# Mutating a minibinder against an Ostreidae ribonuclease P protein subunit

The target is the ribonuclease P protein subunit rpr2-like from Ostreidae.

Target sequence: MRKGVAAVEKRISYLFQLAHLCITSKDVDKDMCRYHVRNLKRISKKNVIRLHPDIKRKLCKHCDLLLYAGITAKVRVSKRPQRAVNVQCIECKSVKKYPCTNPEYKLWIEKCQDGKE

Starting binder sequence: SKMLRILIRQGERLLEEAEEELEESGAGDDESARRVLEELRRMLEKLKKGRFSKKQFREMSRSLDRIMDKVIDIIINLAANVHESVVDFESN

Backbone model:
């Protein structure tokens, strides 16, 4: 495969690290965080590179803020109608729900629910 | 700071990769590419030597991002040319 793709992927990874540090450092800088996120999205689109799902789920789709529990995101567990983890961006208030099939801590080892929600 | 260290590391890795690609492609004397790489090198040295206000750091970060975009374009272009040349020779 082309070496240029590897260079772009490394660049995206570094930009994500910078966005993360903007949020987790002593002097939180949400504007720079969004700048880095928007930059990595631009590079991903320009070079036709898909972002890994683990990266995508940590980015607010509405305002491009990196979601970090306790700083930029409120994480709540809802139990009805189904146990789910709710992640809310504190800036745009959008909420994303992630069904939590585990831990039912006394988890039955039978099949884990990987179904789409 | 950690952010400064990551910016410098990112720039240094891109610089290293671009220099390798210039050597492998046989375009080591491409003045345009060398000028862009020297600009990156100069910016990285400035980052290593200075302390910056928050505003100055943001401005330098943006300038660095623009330079890195050019370097990535150089790497992509050189890598494509090497692949095409090798394929053409082997198919002939």
């Amino acid at each position: 495969m082309r070496k240029g793709v590897a260079a772009v992927e490394k660049r995206i990874s570094y930009l994500f690290q910078l966005a993360h540090l903007c949020i987790t450092s002593k002097d939180v800088d949400k504007d720079m965080c969004r700048y880095h996120v928007r930059n990595l999205k631009r590079i991903s689109k320009k070079n036709v590179i898909r972002l890994h799902p683990d990266i995508k789920r940590k980015l607010c789709k509405h305002c491009d803020l990196l979601l970090y529990a306790g700083i930029t995101a409120k994480v709540r567990v809802s139990k009805r109608p189904q146990r789910a983890v709710n992640v809310q961006c504190i800036e745009c208030k959008s909420v994303k729900k992630y069904p939590c099939t585990n831990p039912e801590y006394k988890l039955w080892i039978e099949k884990c629910q990987d179904g789409k929600e | 700071s950690k952010m400064l260290r990551i910016l410098i590391r990112q720039g240094e890795r891109l610089l290293e990769e671009a220099e390798e690609e210039l050597e492998e492609s046989g375009a080591g004397d491409d003045e345009s590419a060398r000028r862009v790489l020297e600009e990156l090198r100069r910016m990285l040295e400035k980052l290593k030597k200075g302390r910056f206000s928050k505003k100055q750091f943001r401005e330098m970060s943006r300038s660095l991002d623009r330079i890195m975009d050019k370097v990535i374009d150089i790497i992509i272009n050189l890598a494509a040319n090497v692949h095409e040349s090798v394929v053409d020779f082997e198919s002939n």

All structures and binding effects described here are predicted by computation, and none has been measured in a laboratory.

## Step 1: Binder positions 13, 14 and 79

With the starting design as our template, we mutate arginine 13 to asparagine, leucine 14 to phenylalanine and alanine 79 to glutamine. The modelled interface deteriorates sharply, and the binder can no longer be placed reliably.

In the template, Arg13 on the first helix rests against the target's Tyr14, uncomfortably near the like charge of target Lys10. Binder Leu14 only grazes target Arg11, and Ala79, on the third helix, grazes target Gly4. Lost packing or added bulk could each outweigh any relief of repulsion, but we cannot separate them.

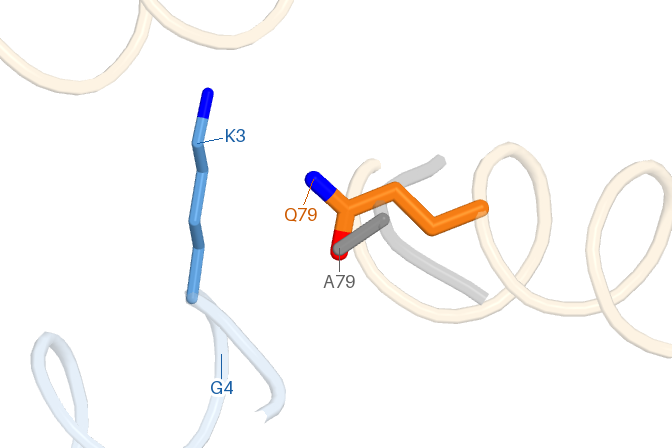
Alanine 79 to glutamine, overlaid on the template pose near target Lys3 and Gly4, with the old side chain gray, the new one orange and target residues blue. Here and below, any dashes link polar atoms that lie close in one sampled model; the text goes by what most predictions agree on, which may be fewer bonds.

## Step 2: Binder positions 17, 61 and 65

Next come glutamate 17 to tyrosine, serine 61 to tryptophan and aspartate 65 to serine. Together they make the modelled interface deteriorate severely, leaving no dependable docking.

Binder Glu17 forms a salt bridge with target Lys10. Asp65 forms one with target Arg11 and hydrogen-bonds to target Tyr35 and Asn39, while Ser61 just brushes target Met32 and Tyr35. The variant removes acids facing a basic surface and introduces large rings, and any of its mutations might be responsible.

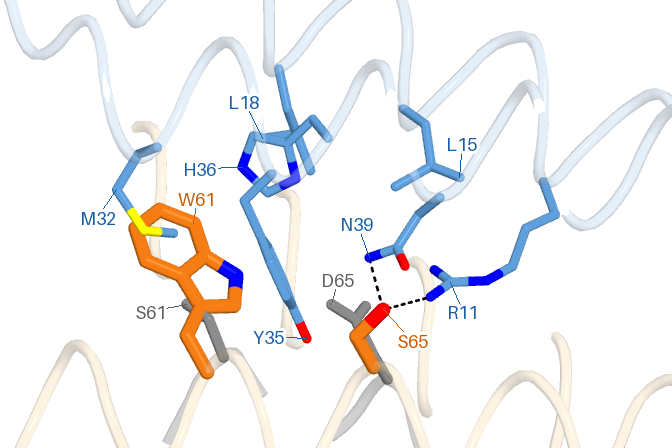
Aspartate 65 to serine and serine 61 to tryptophan, with target Arg11, Met32, Tyr35 and Asn39.

## Step 3: Binder positions 10, 58 and 62

This step combines glutamine 10 to arginine, arginine 58 to lysine and arginine 62 to valine. The result is a large deterioration of the modelled interface, whose geometry becomes uncertain.

The template's Gln10 hydrogen-bonds to target Arg11 and packs against it and target Tyr14, so an arginine here would bring like charges together. Binder Arg58 pairs with target Asp29 and leans on Met32, and binder Arg62 lies against target Tyr35. Lysine keeps the charge, but valine has little reach. Repulsion and lost packing are both plausible causes.

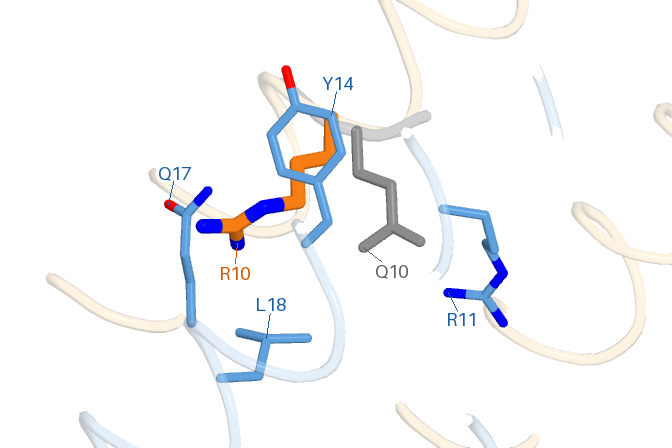
Glutamine 10 to arginine, overlaid on the template pose beside target Arg11 and Tyr14.

## Step 4: Binder position 10

We mutate glutamine 10 to asparagine alone. The modelled interface deteriorates drastically, and no trustworthy complex emerges.

Asparagine keeps the amide and is just one methylene shorter. That suggests reach matters here: the shorter side chain probably cannot lie along the target's Arg11 and Tyr14 as glutamine does.

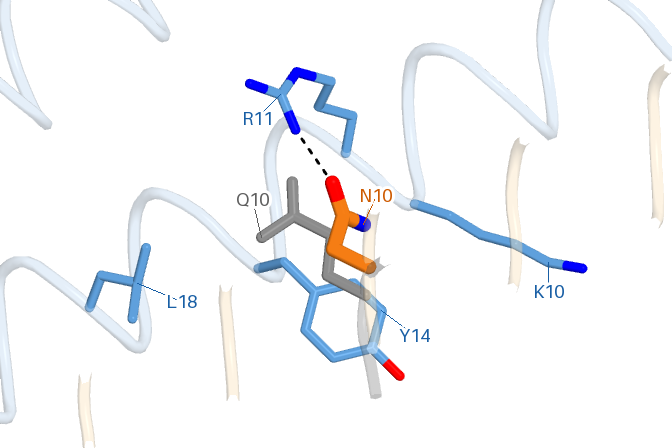
Glutamine 10 to asparagine, with target Lys10, Arg11, Tyr14 and Leu18.

## Step 5: Binder positions 14, 58 and 72

Here the mutations are leucine 14 to valine, arginine 58 to isoleucine and isoleucine 72 to tryptophan. The modelled interface deteriorates so far that the binder has no convincing placement.

Isoleucine cannot reproduce the salt bridge from binder Arg58 to target Asp29. Tryptophan may be too large where Ile72 packs against target Arg11, and valine is a poorer helix former than the leucine it replaces. These are all suspects, with none isolated.

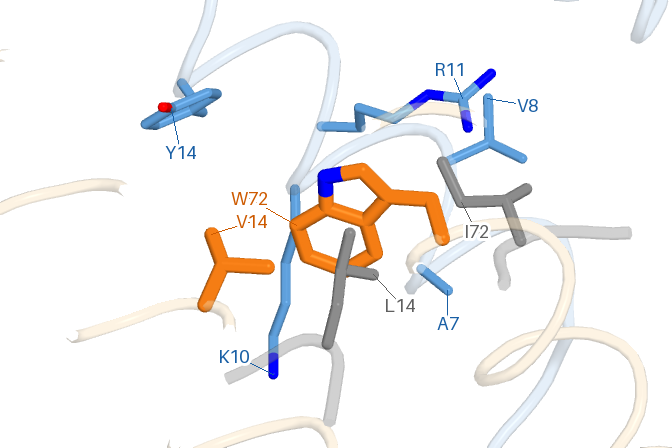
Isoleucine 72 to tryptophan and leucine 14 to valine, with target Ala7, Val8, Arg11 and Tyr14.

## Step 6: Binder position 6

The single mutation is isoleucine 6 to serine. The modelled interface deteriorates, and the docking is again unreliable.

Binder Ile6 covers a hydrophobic patch made by the target's Tyr14, Leu18 and Leu21. A small, polar serine would leave much of that patch uncovered, which is the likely cost.

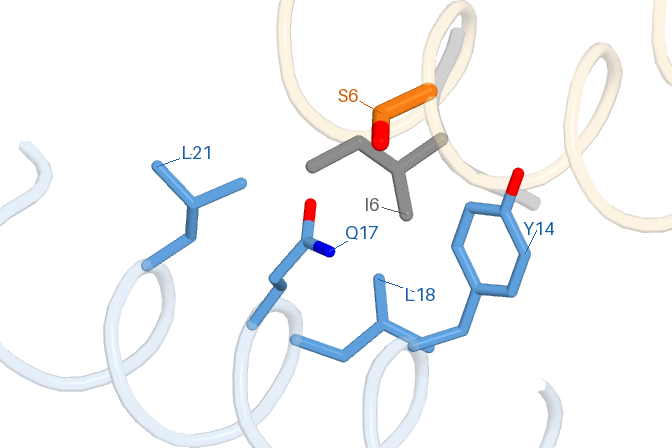
Isoleucine 6 to serine, overlaid on the template pose against target Tyr14, Gln17, Leu18 and Leu21.

## Step 7: Binder position 9

We change arginine 9 to tryptophan. A steep deterioration of the modelled interface follows, with no well-defined binding mode.

Binder Arg9 packs against target Tyr14, so an aromatic replacement might seem reasonable. Perhaps the rigid indole crowds a site that a flexible arginine can adapt to, but the contacts do not settle it.

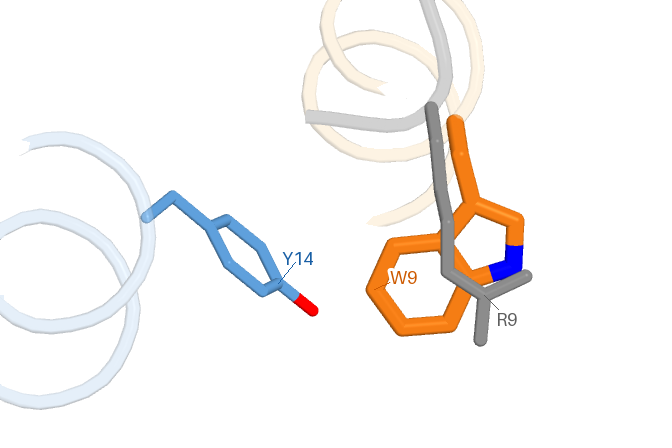
Arginine 9 to tryptophan, beside target Tyr14.

## Step 8: Binder position 10

Now we mutate glutamine 10 to tyrosine. The modelled interface improves greatly, and this variant becomes the template.

Tyr10 gives up glutamine's hydrogen bond to target Arg11 but still packs against both Arg11 and Tyr14 of the target. A broad ring probably suits this pair, which offers a flat guanidinium group and another aromatic face. Asparagine, by comparison, lacks the reach, and arginine brings an unsuitable charge.

The neighbours also adjust. Binder Asp69 gains a salt bridge to target Arg11, Ile6 reaches target Gln17, and Arg13 no longer sits close to target Lys10. Binder Leu7 and Arg9 lose their packing on target Leu18 and Tyr14, respectively.

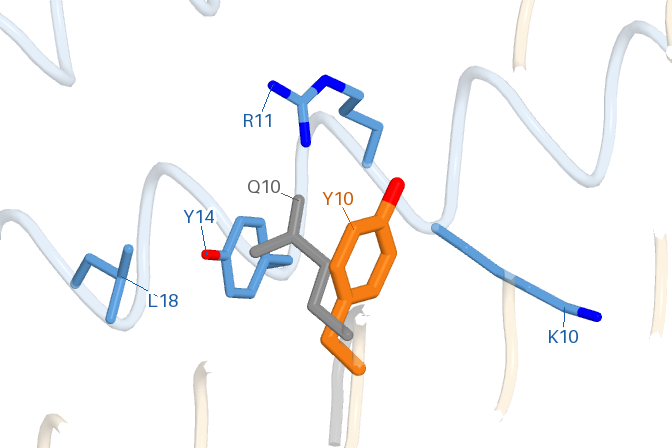
Glutamine 10 to tyrosine, with target Lys10, Arg11, Tyr14 and Leu18.

## Step 9: Binder positions 6, 9 and 76

On the new template we make isoleucine 6 to leucine, arginine 9 to serine and isoleucine 76 to valine. The modelled interface improves, so all three are carried forward.

Leu6 keeps its contacts with target Tyr14 and Gln17 and adds Leu18. Position 9 makes no persistent contact before or after, and Val76 stays on target Gly4 while letting go of Val8. Nearby, binder Leu7 now packs on target Tyr14 and Leu18, and binder Met68 on target Tyr14. Better coverage of the hydrophobic patch is a reasonable explanation, though the gain belongs to the whole set.

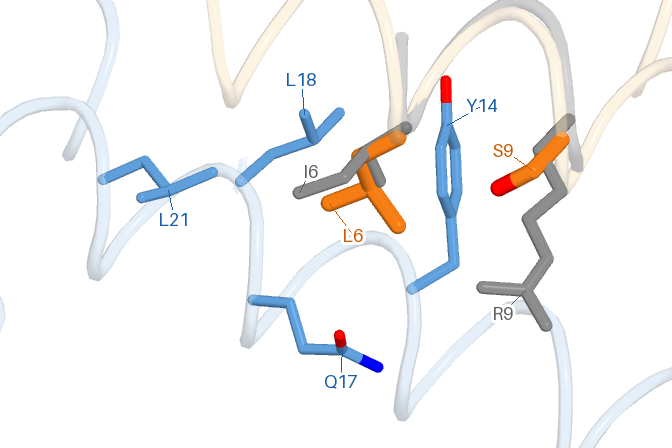
Isoleucine 6 to leucine and arginine 9 to serine, with target Tyr14, Gln17, Leu18 and Leu21.

## Step 10: Binder positions 62, 65 and 79

We try arginine 62 to glutamine, aspartate 65 to threonine and alanine 79 to serine. The modelled interface is essentially unchanged, and we keep the template.

Gln62 still packs on target Tyr35, adding a hydrogen bond involving the backbone there and a contact with target Met32. Ser79 hydrogen-bonds to the backbone of target Gly4. Thr65 retains a backbone hydrogen bond with target Arg11 and packing on Tyr35, but loses aspartate's salt bridge and its hydrogen bonds to Tyr35 and Asn39. The gains and losses may simply cancel.

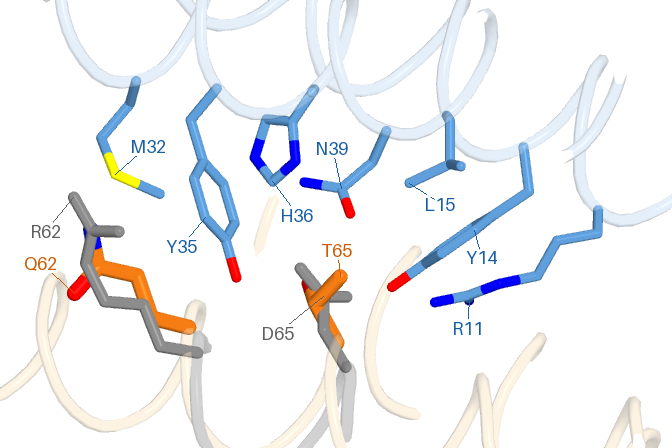
Aspartate 65 to threonine and arginine 62 to glutamine, with target Arg11, Met32, Tyr35 and Asn39.

## Step 11: Binder positions 65, 68 and 83

This variant carries aspartate 65 to serine, methionine 68 to aspartate and histidine 83 to glutamate. With these the modelled interface improves, giving us a new template.

Ser65 cannot form a salt bridge, but it hydrogen-bonds to target Arg11 and Asn39 and stays against Tyr35. Asp68 takes over the salt bridge to Arg11, at the price of methionine's packing on target Tyr14. Where His83 only skimmed target Met1, Glu83 packs against it and hydrogen-bonds to the backbone of Met1 and Arg2. Binder Tyr10 also gains a hydrogen bond to target Arg11 and binder Arg62 reaches target Met32, while Leu7 leaves target Tyr14.

In effect, the acid facing Arg11 has moved one helical turn. No mutation can take sole credit, but serine 65, also present in step 2, is evidently acceptable in this setting.

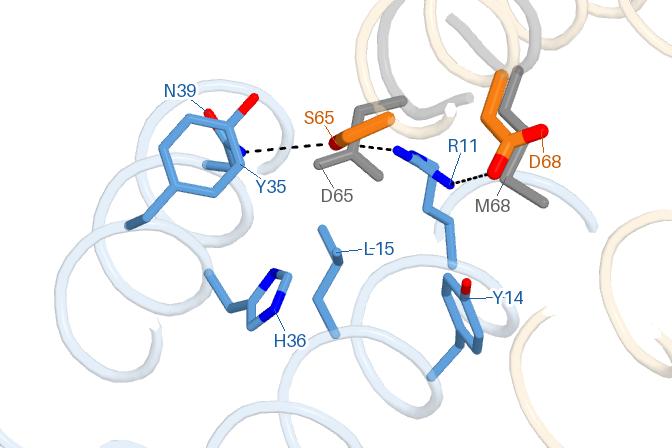
Aspartate 65 to serine and methionine 68 to aspartate, with target Arg11, Tyr14, Tyr35 and Asn39.

## Step 12: Binder positions 62, 75 and 90

The mutations are arginine 62 to lysine, isoleucine 75 to tyrosine and glutamate 90 to phenylalanine. The modelled interface deteriorates badly, and the binder loses its defined position.

Binder Arg62 lies against target Met32 and Tyr35, Ile75 only just meets target Ala7, and Glu90 sits in a loop without lasting target contact. Tyrosine might crowd the helix bearing Ala7, or lysine might cover Tyr35 less well, but the cause remains open.

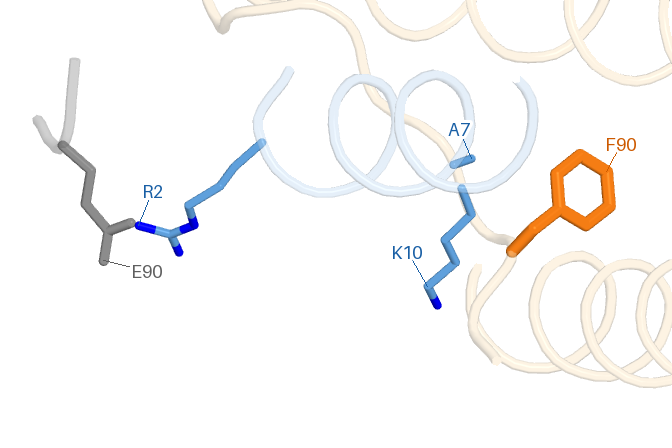
Glutamate 90 to phenylalanine, overlaid on the template pose with target Arg2, Ala7 and Lys10.

## Step 13: Binder position 80

We mutate alanine 80 to serine. The modelled interface holds about level, so the template stays.

Ala80 has only a glancing contact with target Met1, and serine makes no consistent one. Binder Glu83 also loses its hydrogen bond to the Met1 backbone, which suggests that this particular bond contributes little.

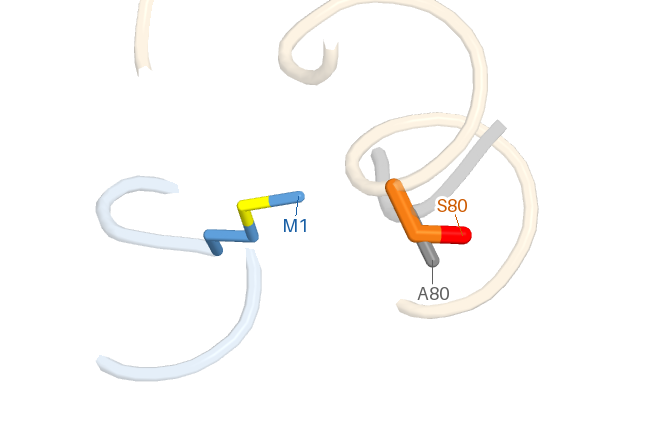
Alanine 80 to serine, near target Met1.

## Step 14: Binder position 72

Here we change isoleucine 72 to glutamate. The modelled interface deteriorates markedly.

Ile72 packs on target Ala7 and Arg11. Glutamate instead forms a salt bridge with Arg11 and a hydrogen bond to target Asn47, and the binder shifts. New packing appears, including binder Met3 on target Leu18 and binder Tyr10 on target Leu15. However, binder Leu7 leaves Leu18, Tyr10 loses its hydrogen bond to Arg11, and binder Glu21 parts from target Lys3. Even beside an arginine, this position seems to need nonpolar packing more than charge.

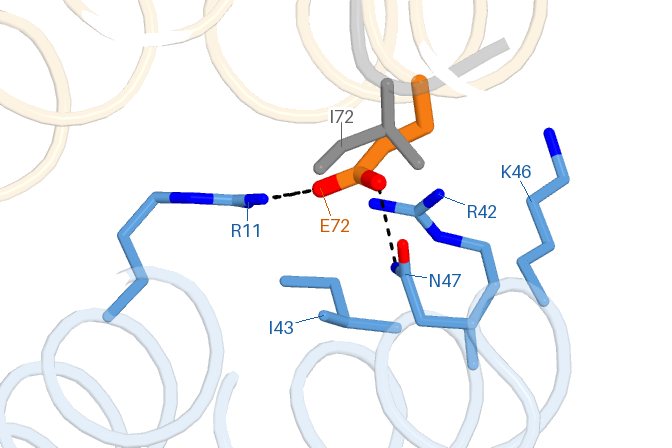
Isoleucine 72 to glutamate, with the old binder overlaid on the new pose near target Arg11, Ile43, Lys46 and Asn47.

## Step 15: Binder positions 22, 65 and 90

We combine leucine 22 to methionine, serine 65 to asparagine and glutamate 90 to alanine. There is no appreciable change in the modelled interface, and the mutations are not retained.

Positions 22 and 90 make no sustained target contact in either form. Asn65 keeps hydrogen bonding to target Arg11 and exchanges the bond to target Asn39 for one to Tyr35. This site appears to accept several small polar side chains.

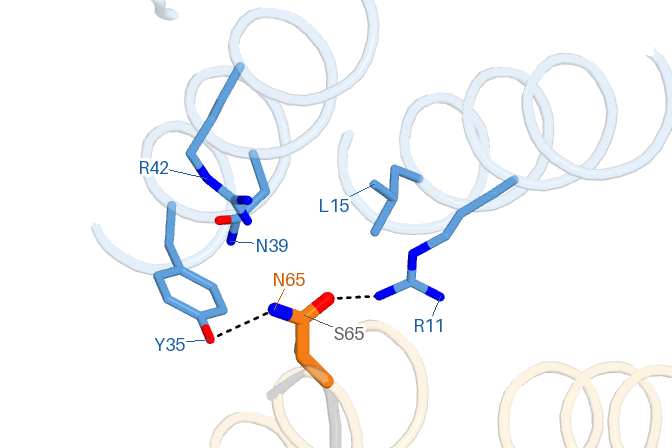
Serine 65 to asparagine, with target Arg11, Tyr35, Asn39 and Arg42.

## Step 16: Binder positions 45, 72 and 90

This step makes glutamate 45 to arginine, isoleucine 72 to leucine and glutamate 90 to alanine. The modelled interface stays much the same, and we continue with the existing template.

Neither position 45, on the second helix, nor position 90 engages the target steadily. Leu72 preserves the packing on target Ala7 and Arg11 and adds Val8. Unlike glutamate, another medium-sized aliphatic residue seems to serve here, although the extra contact brings no evident gain.

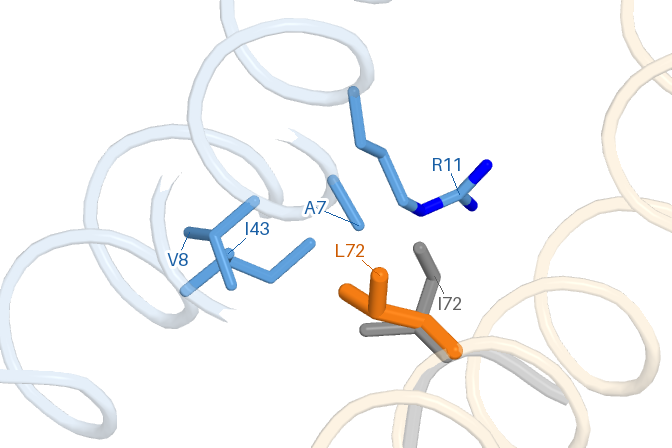
Isoleucine 72 to leucine, with target Ala7, Val8, Arg11 and Ile43.

## Step 17: Binder position 17

We mutate glutamate 17 to tyrosine on its own. The modelled interface deteriorates heavily, leaving no credible docking and no reason to replace the template.

By now binder Glu17 only brushes target Lys3, Ala7 and Lys10, so these contacts hardly explain so large an effect. Its charge may help between the lysines, or the ring may not fit. The same mutation could have contributed in step 2.

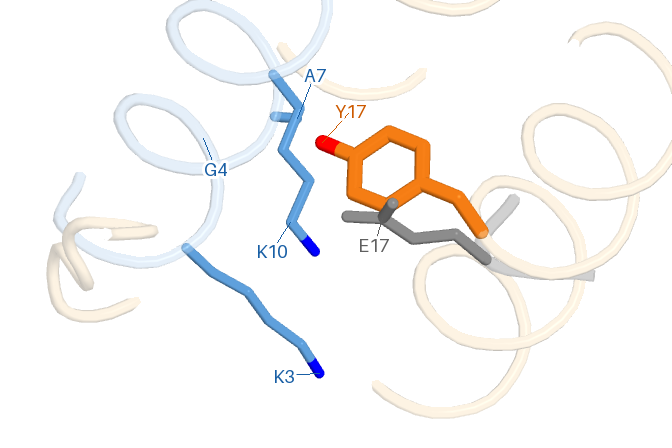
Glutamate 17 to tyrosine, overlaid on the template pose near target Lys3, Gly4, Ala7 and Lys10.

## The resulting design and what the target favors

The best design is the template from step 11, whose modelled interface is confidently placed and greatly improved over the start. It carries Leu6, Ser9, Tyr10, Ser65, Asp68, Val76 and Glu83.

Final binder sequence: SKMLRLLISYGERLLEEAEEELEESGAGDDESARRVLEELRRMLEKLKKGRFSKKQFREMSRSLSRIDDKVIDIIVNLAANVEESVVDFESN

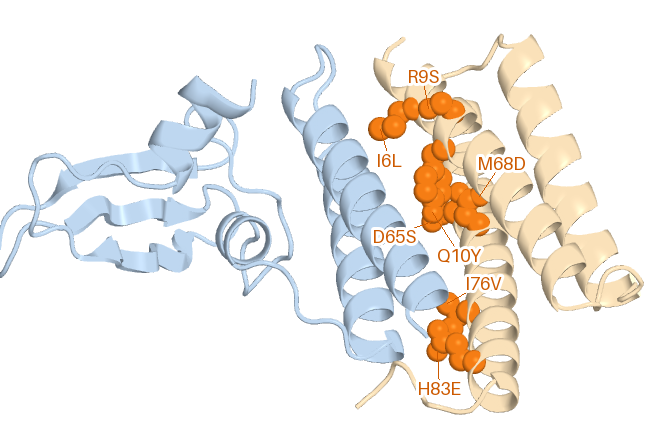
The whole final complex, with the target pale blue, the binder pale orange and the side chains that differ from the start as orange spheres.

The predictions favor a binder whose first and third helices close around target Arg11. Tyrosine at binder position 10, against target Arg11 and Tyr14, is the clearest individual gain. Around that arginine, the best model has acids at 68 and 69, a small polar residue at 65 and a medium-sized aliphatic residue at 72. Binder Leu6, with Met3 and Leu7, covers the patch spanning target Tyr14, Leu18, Leu21 and Cys22.

Farther out, the model pairs binder Glu21 and Glu24 with target Lys3, Asp69 with target Arg42, and Asp73 with target Lys46. Binder Arg58 meets target Asp29 and Asp31, Arg62 covers target Met32 and Tyr35, and Glu83 holds the target's amino terminus. None of these positions was tested alone, so their individual worth is less certain.

The predictions argue against shortening position 10, making position 6 small and polar, or putting an acid at 72. They also disfavor tryptophan at 9 and tyrosine at 17, so a lightly contacting position is not necessarily free space for a large ring.